The target was FAD assembly factor SdhE from Psychrobacter arcticus.

Target sequence: MTINNQPEPTNEQRRIIYQARRGLKELDFYFEPYIKELYLTAEAAEQESFAQMLTHEDPDLLDYFTNQSRPEDDAMWALVNKIKTWRHSKSLS

Starting minibinder sequence: SEERRRAGEELAEEMERAILNGDFETAERIFKIILTVYNEPVYKYQALFALMFILGDDSLDLQNEYVKAIKEGDEEKLLESFRKLLEAARRQ

A model of the two together, with the target as the first chain:
Amino acid sequence: MTINNQPEPTNEQRRIIYQARRGLKELDFYFEPYIKELYLTAEAAEQESFAQMLTHEDPDLLDYFTNQSRPEDDAMWALVNKIKTWRHSKSLS
Amino acid sequence: SEERRRAGEELAEEMERAILNGDFETAERIFKIILTVYNEPVYKYQALFALMFILGDDSLDLQNEYVKAIKEGDEEKLLESFRKLLEAARRQ
Repeated sequence: MTINNQPEPTNEQRRIIYQARRGLKELDFYFEPYIKELYLTAEAAEQESFAQMLTHEDPDLLDYFTNQSRPEDDAMWALVNKIKTWRHSKSLS
Repeated sequence: SEERRRAGEELAEEMERAILNGDFETAERIFKIILTVYNEPVYKYQALFALMFILGDDSLDLQNEYVKAIKEGDEEKLLESFRKLLEAARRQ
């Protein structure tokens, strides 16, 4: 079955999408495809994990995406890897 | 300038595609142009991310050397580690 209805973002989801645009191109490289294509249809727990991830500082976030460190939360680390995988699947297209 | 920025972005995308397609000779040629002409951190990370996708957990020490070279601004070590990462990717 094809889903052809994109949900309208709530005010909170719009705030999160705005916060995901860090202005650091190295991070936007990963976050832009995620907020445009996956975030709004993700399960609520994943959306909350993403919101929590965005409270981390840009240097820490970049360290997650470069395997220099990981967040303590396992769900957040899984989300980092999901975002990485999604971005690179777009590159192969 | 806007045209210079666009050209750098296009080259970095071509480098990324070259890496993902295993065209490592093209990837290295473009990487050297990026270091010489553009020298922007975003392009250095873009190359790493493509290599990390291919290598996964392989060659983590080399990946760490590459990141260290970016952070230290050591372009000679950056190019050296890039070449080693390409060789590791070639063995995949």

Every structure and outcome here is a computed prediction, not a laboratory measurement.

The first design combined L20E and F49Y, which I read as a large loss for predicted binding. Binder Leu20 had rested against target Ser91 and Leu92, while binder Phe49 lay against target Phe29, Tyr30 and Thr66. The variant had no reliable pose. Both replacements added polarity at packing sites, a plausible cost, but their effects could not be separated. The start remained the running best.

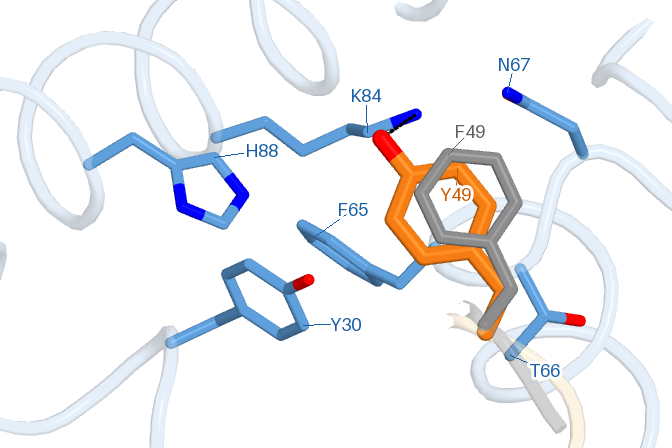
F49Y near target Tyr30, Phe65, Thr66 and His88, with the old binder laid onto the new pose, the old side chain gray, the new one orange and target residues blue. Dashes in these pictures mark polar contacts in a single prediction; a bond that most other predictions lack is treated as absent in the text.

L51A, E75R and Q92R against the running best came out as a predicted tie. None of these binder positions touched the target steadily, before or after. Contacts appeared elsewhere, including a hydrogen bond from binder Gln63 to target Asn67, but brought no clear benefit, and the replacements were dropped.

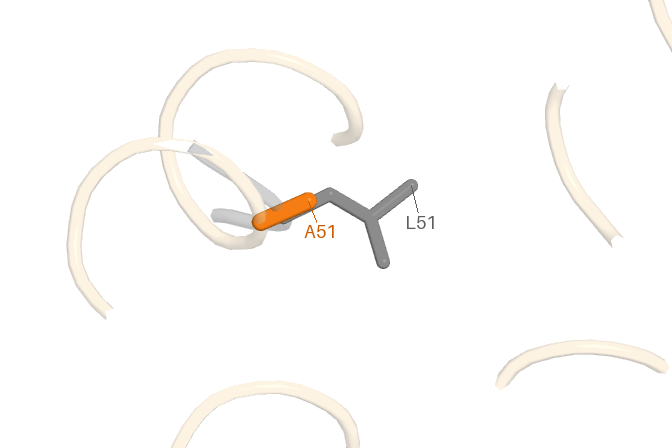
L51A, with no target residue close enough to be drawn.

With F53Y, modelled binding held steady. Either ring at this position in binder helix 3 lay against target His88 and Leu92, suggesting that the added hydroxyl was tolerated but had little to offer. The binder kept Phe53.

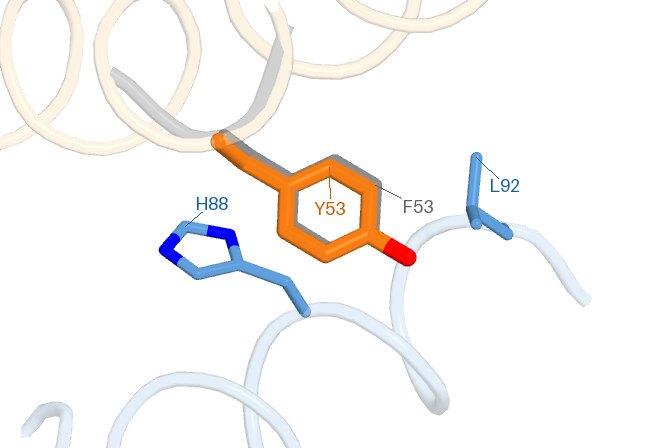
F53Y beside target His88 and Leu92.

Edited by V42R, the binder was expected to bind less strongly. Its Val42, in helix 3, had nestled against target Lys25 and Glu26, and the variant could not be placed with confidence. A long, positive side chain may have fitted poorly where a compact one had sat beside a lysine. Valine stayed.

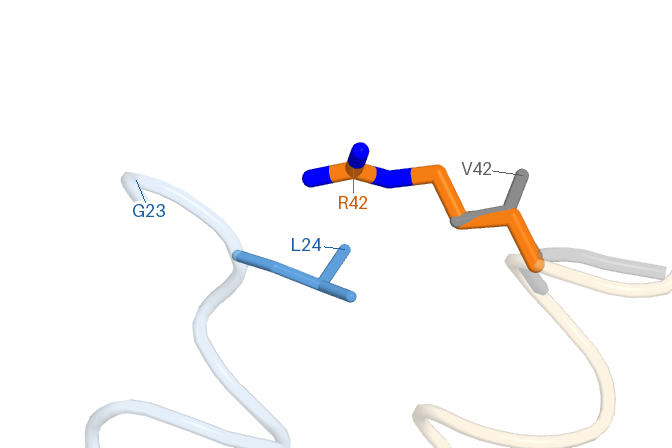
V42R near target Gly23 and Leu24, with the old binder laid onto the new pose.

Pairing V42R with F49H was, as I saw it, a large loss for computed binding. Again no dependable pose emerged, and the design was discarded. The drop exceeded that of V42R alone, so the smaller, more polar histidine was probably a poor substitute for binder Phe49 against target Phe29 and Tyr30.

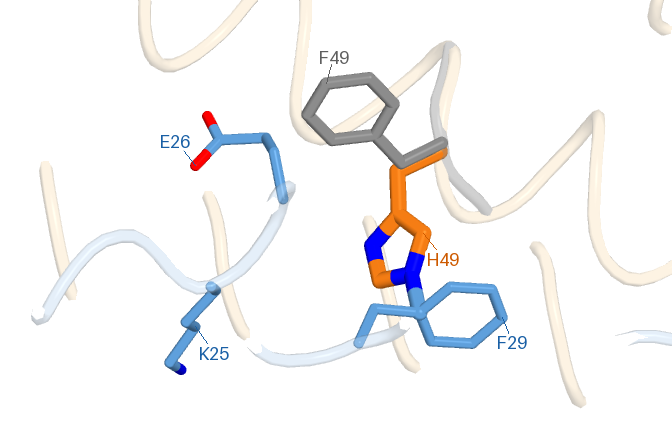
F49H near target Lys25, Glu26 and Phe29, with the old binder laid onto the new pose.

Y45T with V67N, set against the running best, left the running best far ahead in predicted binding. Binder Tyr45 in helix 3 had spanned target Glu26, Leu62 and Thr66, and binder Val67 in helix 4 had leaned on target Gln68. Losing the broad ring or the nonpolar valine could have undermined that packing, but the new pose was too uncertain to tell. Neither replacement was kept.

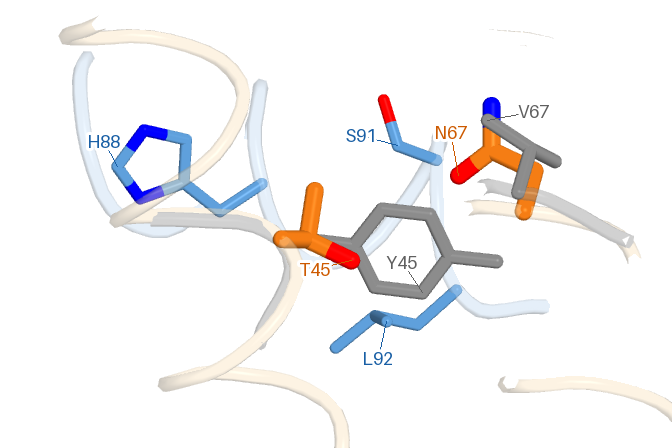
Y45T and V67N with target His88, Ser91 and Leu92, the old binder laid onto the new pose.

With F49L alone, modelled binding deteriorated. Leucine kept binder position 49 hydrophobic, yet the complex had no trustworthy pose. Greasiness by itself apparently did not satisfy the surface around target Tyr30 and Thr66, and the start was still the running best.

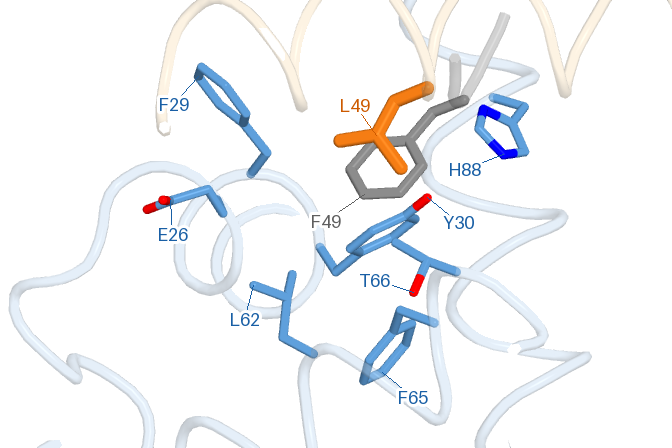
F49L among target Phe29, Tyr30, Leu62, Phe65 and Thr66.

Given Q46L, the binder was predicted to bind more strongly. Both glutamine and leucine at this helix 3 position lay against target Phe29. The likely benefit was a better chemical match, since leucine could cover the aromatic ring without burying a polar amide. This design became the running best.

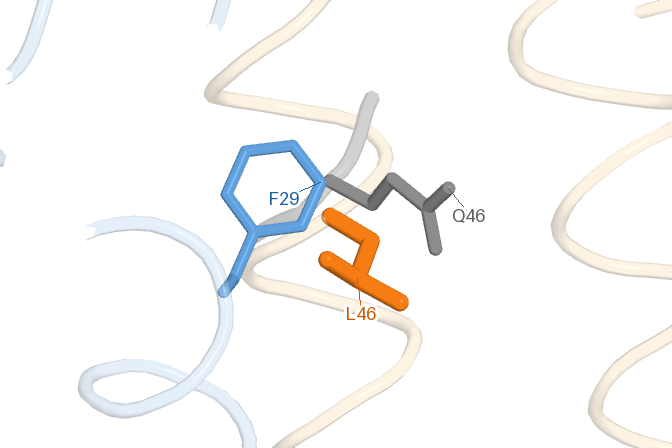
Q46L beside target Phe29.

I took L11A with N64S to be a slight gain for predicted binding. Binder position 11 had no steady target contact in either form, while serine at binder position 64, in helix 4, kept asparagine's hydrogen bond to target Gln68. The contacts did not explain the gain, but both replacements were carried forward.

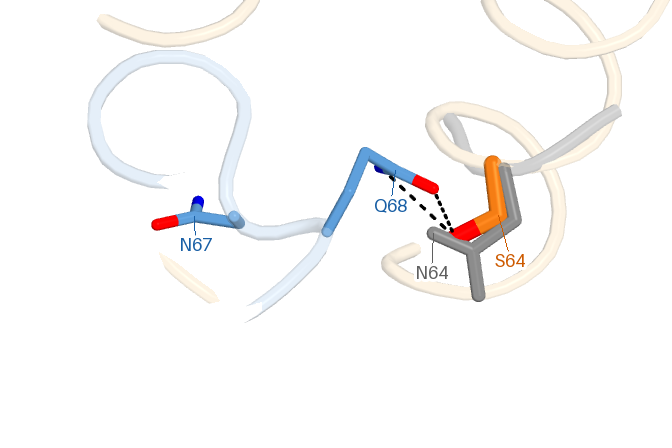
N64S beside target Asn67 and Gln68.

For A7E, N21S and M52A versus the running best, the computed advantage went to the variant. Binder positions 7 and 21 made no steady target contact. Binder Met52 had pressed on target Thr66, whereas alanine only grazed target Asn67. Elsewhere, binder Glu16 and Leu20 gained contacts with target His88, while binder Phe53 left target Leu92 and binder Lys71 lost its salt bridge to target Asp63. Removing bulk may have let the helices settle differently, though no replacement was isolated. All three entered the running best.

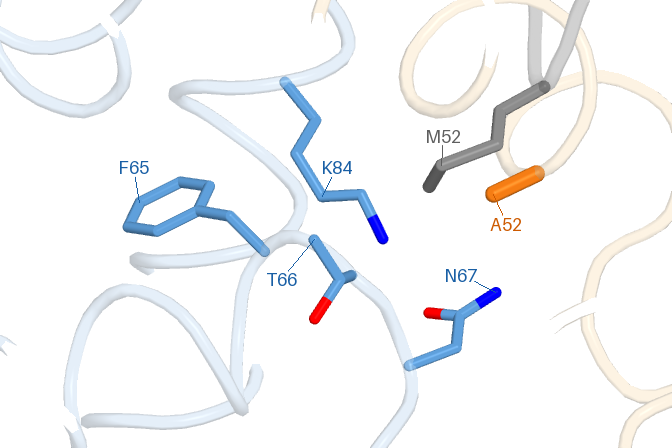
M52A near target Phe65, Thr66, Asn67 and Lys84.

With M15H and E16F, predicted binding fell behind the running best. Binder position 15 stayed out of steady contact. Binder Glu16, in helix 1, had formed a salt bridge to target Arg87 and hydrogen bonds to target His88 and Ser91; phenylalanine traded these for packing against target Phe29 and Ser91. That may have been a poor exchange beside a polar patch, even though binder Glu13 took over the salt bridge. The design was set aside.

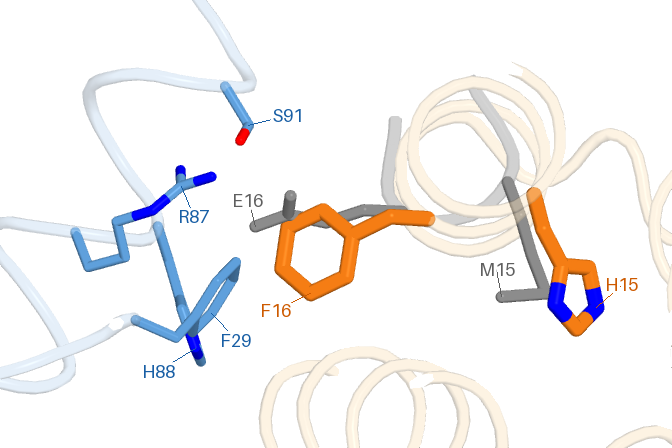
E16F and M15H near target Phe29, Arg87, His88 and Ser91.

Carrying F49L and A52D, the binder was expected to bind far less strongly. Its Leu49 still met target Tyr30, Phe65 and Thr66 but lacked the ring's reach to target Glu26, Phe29 and Leu62. Binder Asp52 gained a hydrogen bond to target Asn67 and a salt bridge to target Lys84, which may not have repaid the cost of stripping water from a charge. Leucine had already hurt on its own, so aspartate's share was uncertain. Neither was retained.

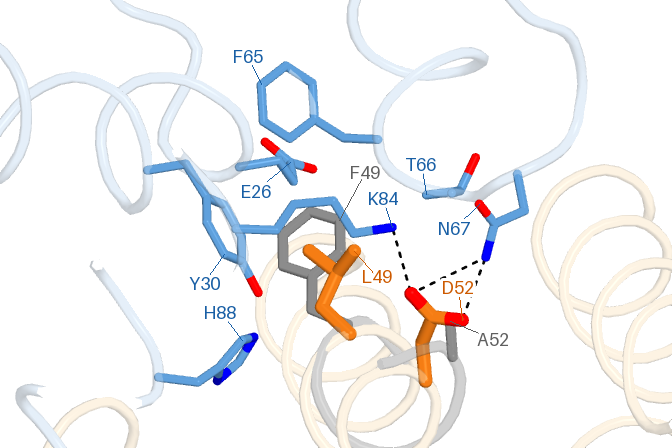
F49L and A52D among target Tyr30, Phe65, Thr66, Asn67 and Lys84.

To my eye, E16F with A52D was a loss for modelled binding. Binder Asp52 made the same polar contacts as before, while binder Phe16 lay against target Phe29 and gave up glutamate's bonds to target Arg87, His88 and Ser91. Binder Leu20 also came away from target His88 and Leu92. Each replacement had now appeared in two weaker designs, though never alone, and the running best stood.

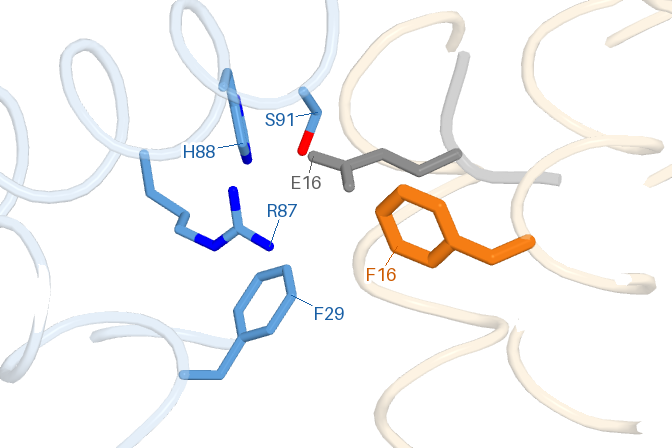
E16F near target Phe29, Arg87, His88 and Ser91.

When F49M with K71R was compared with the running best, the predicted advantage stayed with the running best. Of phenylalanine's partners, binder Met49 retained only target Tyr30 and Thr66. Binder Arg71, in helix 4, formed a salt bridge to target Asp63, which seemingly could not make up for the thinner packing. Both replacements were dropped.

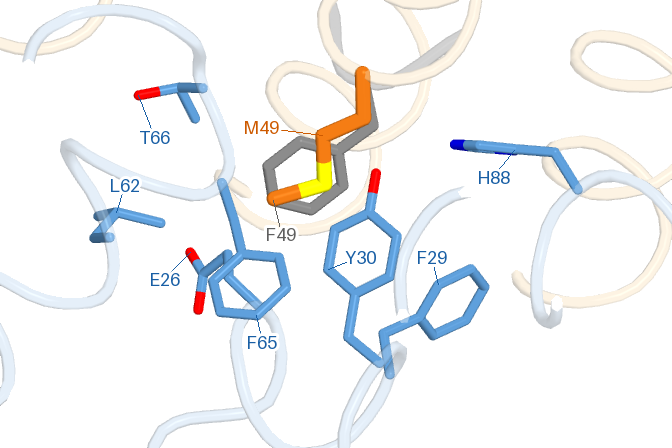
F49M among target Phe29, Tyr30, Leu62, Phe65 and Thr66.

With the reversion S64N, computed binding deteriorated sharply. Both side chains hydrogen-bonded to target Gln68, and the only new contact was between binder Glu16 and target Phe29, so the contacts did not account for the drop. The shorter serine perhaps made that bond with a better fit. It was kept, and it mattered more here than the earlier slight gain had suggested.

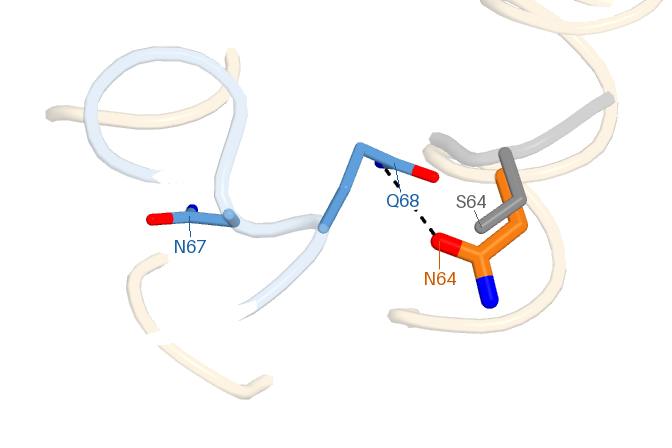
S64N beside target Asn67 and Gln68.

Edited by R5E, the binder was predicted to bind slightly more strongly. Its Arg5, in helix 1, had held a positive charge close to target Lys25, and glutamate turned that likely repulsion into a salt bridge. Water screens such charge pairs, which may explain the modest benefit. This design became the running best.

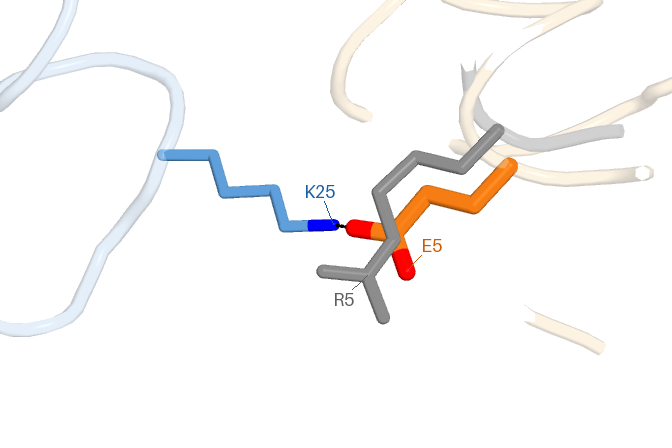
R5E beside target Lys25.

E16T with F49I was, in my reading, a gain for predicted binding. Binder Thr16 only brushed target His88 and Ser91, but binder Glu13 picked up a salt bridge to target Arg87 and a hydrogen bond to target Ser91, and binder Glu9 settled against target Phe29. Binder Ile49 contacted target Tyr30, Phe65, Thr66 and Lys84. Helix 1 thus seemed to keep its polar hold through a neighbor while the packing of helix 3 shifted. Both replacements were carried forward.

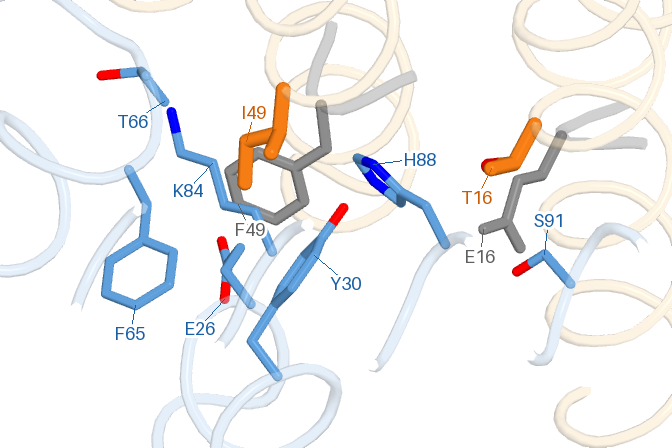
F49I and E16T with target Tyr30, Phe65, Thr66, Lys84, His88 and Ser91.

The reversion I49F against the running best left the modelled advantage with the running best. Phenylalanine regained target Glu26, Phe29 and Leu62 but lost target Lys84, while binder Glu9 parted from target Phe29 and binder Glu13 from target Ser91. This isolated a benefit of isoleucine, at least alongside binder Thr16. Since leucine had fared worse than phenylalanine earlier, the likely reason was isoleucine's particular shape, branched close to the backbone, rather than smaller size alone.

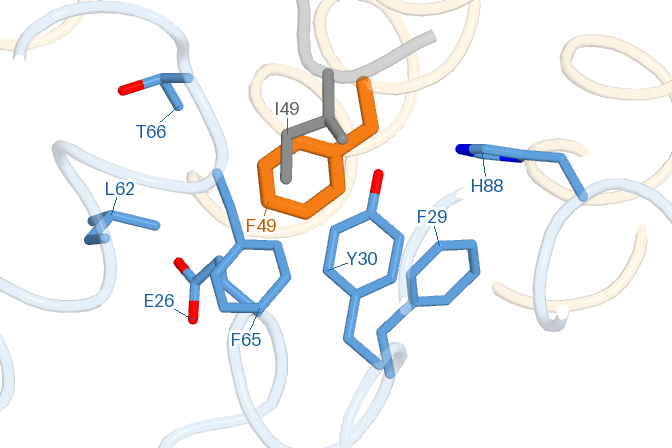
I49F among target Glu26, Phe29, Tyr30, Leu62, Phe65 and Thr66.

The best design overall therefore carried R5E, A7E, L11A, E16T, N21S, Q46L, F49I, M52A and N64S. Its predicted binding was far better than that of the start, and its interface was modelled with confidence.

Final sequence: SEEREREGEEAAEEMTRAILSGDFETAERIFKIILTVYNEPVYKYLALIALAFILGDDSLDLQSEYVKAIKEGDEEKLLESFRKLLEAARRQ

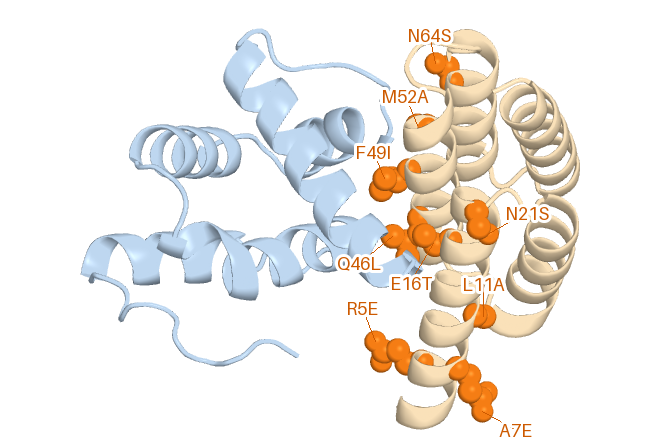
The whole final complex, with the target pale blue, the binder pale orange and side chains that differ from the start shown as orange spheres.

The predictions favored a hydrophobic face on binder helix 3: compact Val42 against target Lys25, Glu26 and Phe29, broad Tyr45 across target Glu26, Leu62 and Thr66, Leu46 on target Phe29, and Ile49 against target Tyr30, Phe65, Thr66 and Lys84. Binder position 53 accepted phenylalanine or tyrosine beside target His88, and a small alanine at binder position 52 belonged to an improved design. Around that face, they favored an acidic binder residue 5 opposite target Lys25 and serine at binder position 64 bonding to target Gln68. The best design also held binder Glu13 against target Arg87 and Ser91, and kept the nonpolar binder Leu20 and Val67.

The predictions went against arginine at binder position 42, asparagine at 64, and leucine or, apparently, histidine at 49. Designs containing L20E, E16F, Y45T, F49Y, F49M, A52D or V67N also fell behind, although these were tried only in combination. New salt bridges to target Asp63 or Lys84 did not rescue designs that had given up packing elsewhere, so the predictions favored getting the hydrophobic side chains to fit before adding charge pairs around them.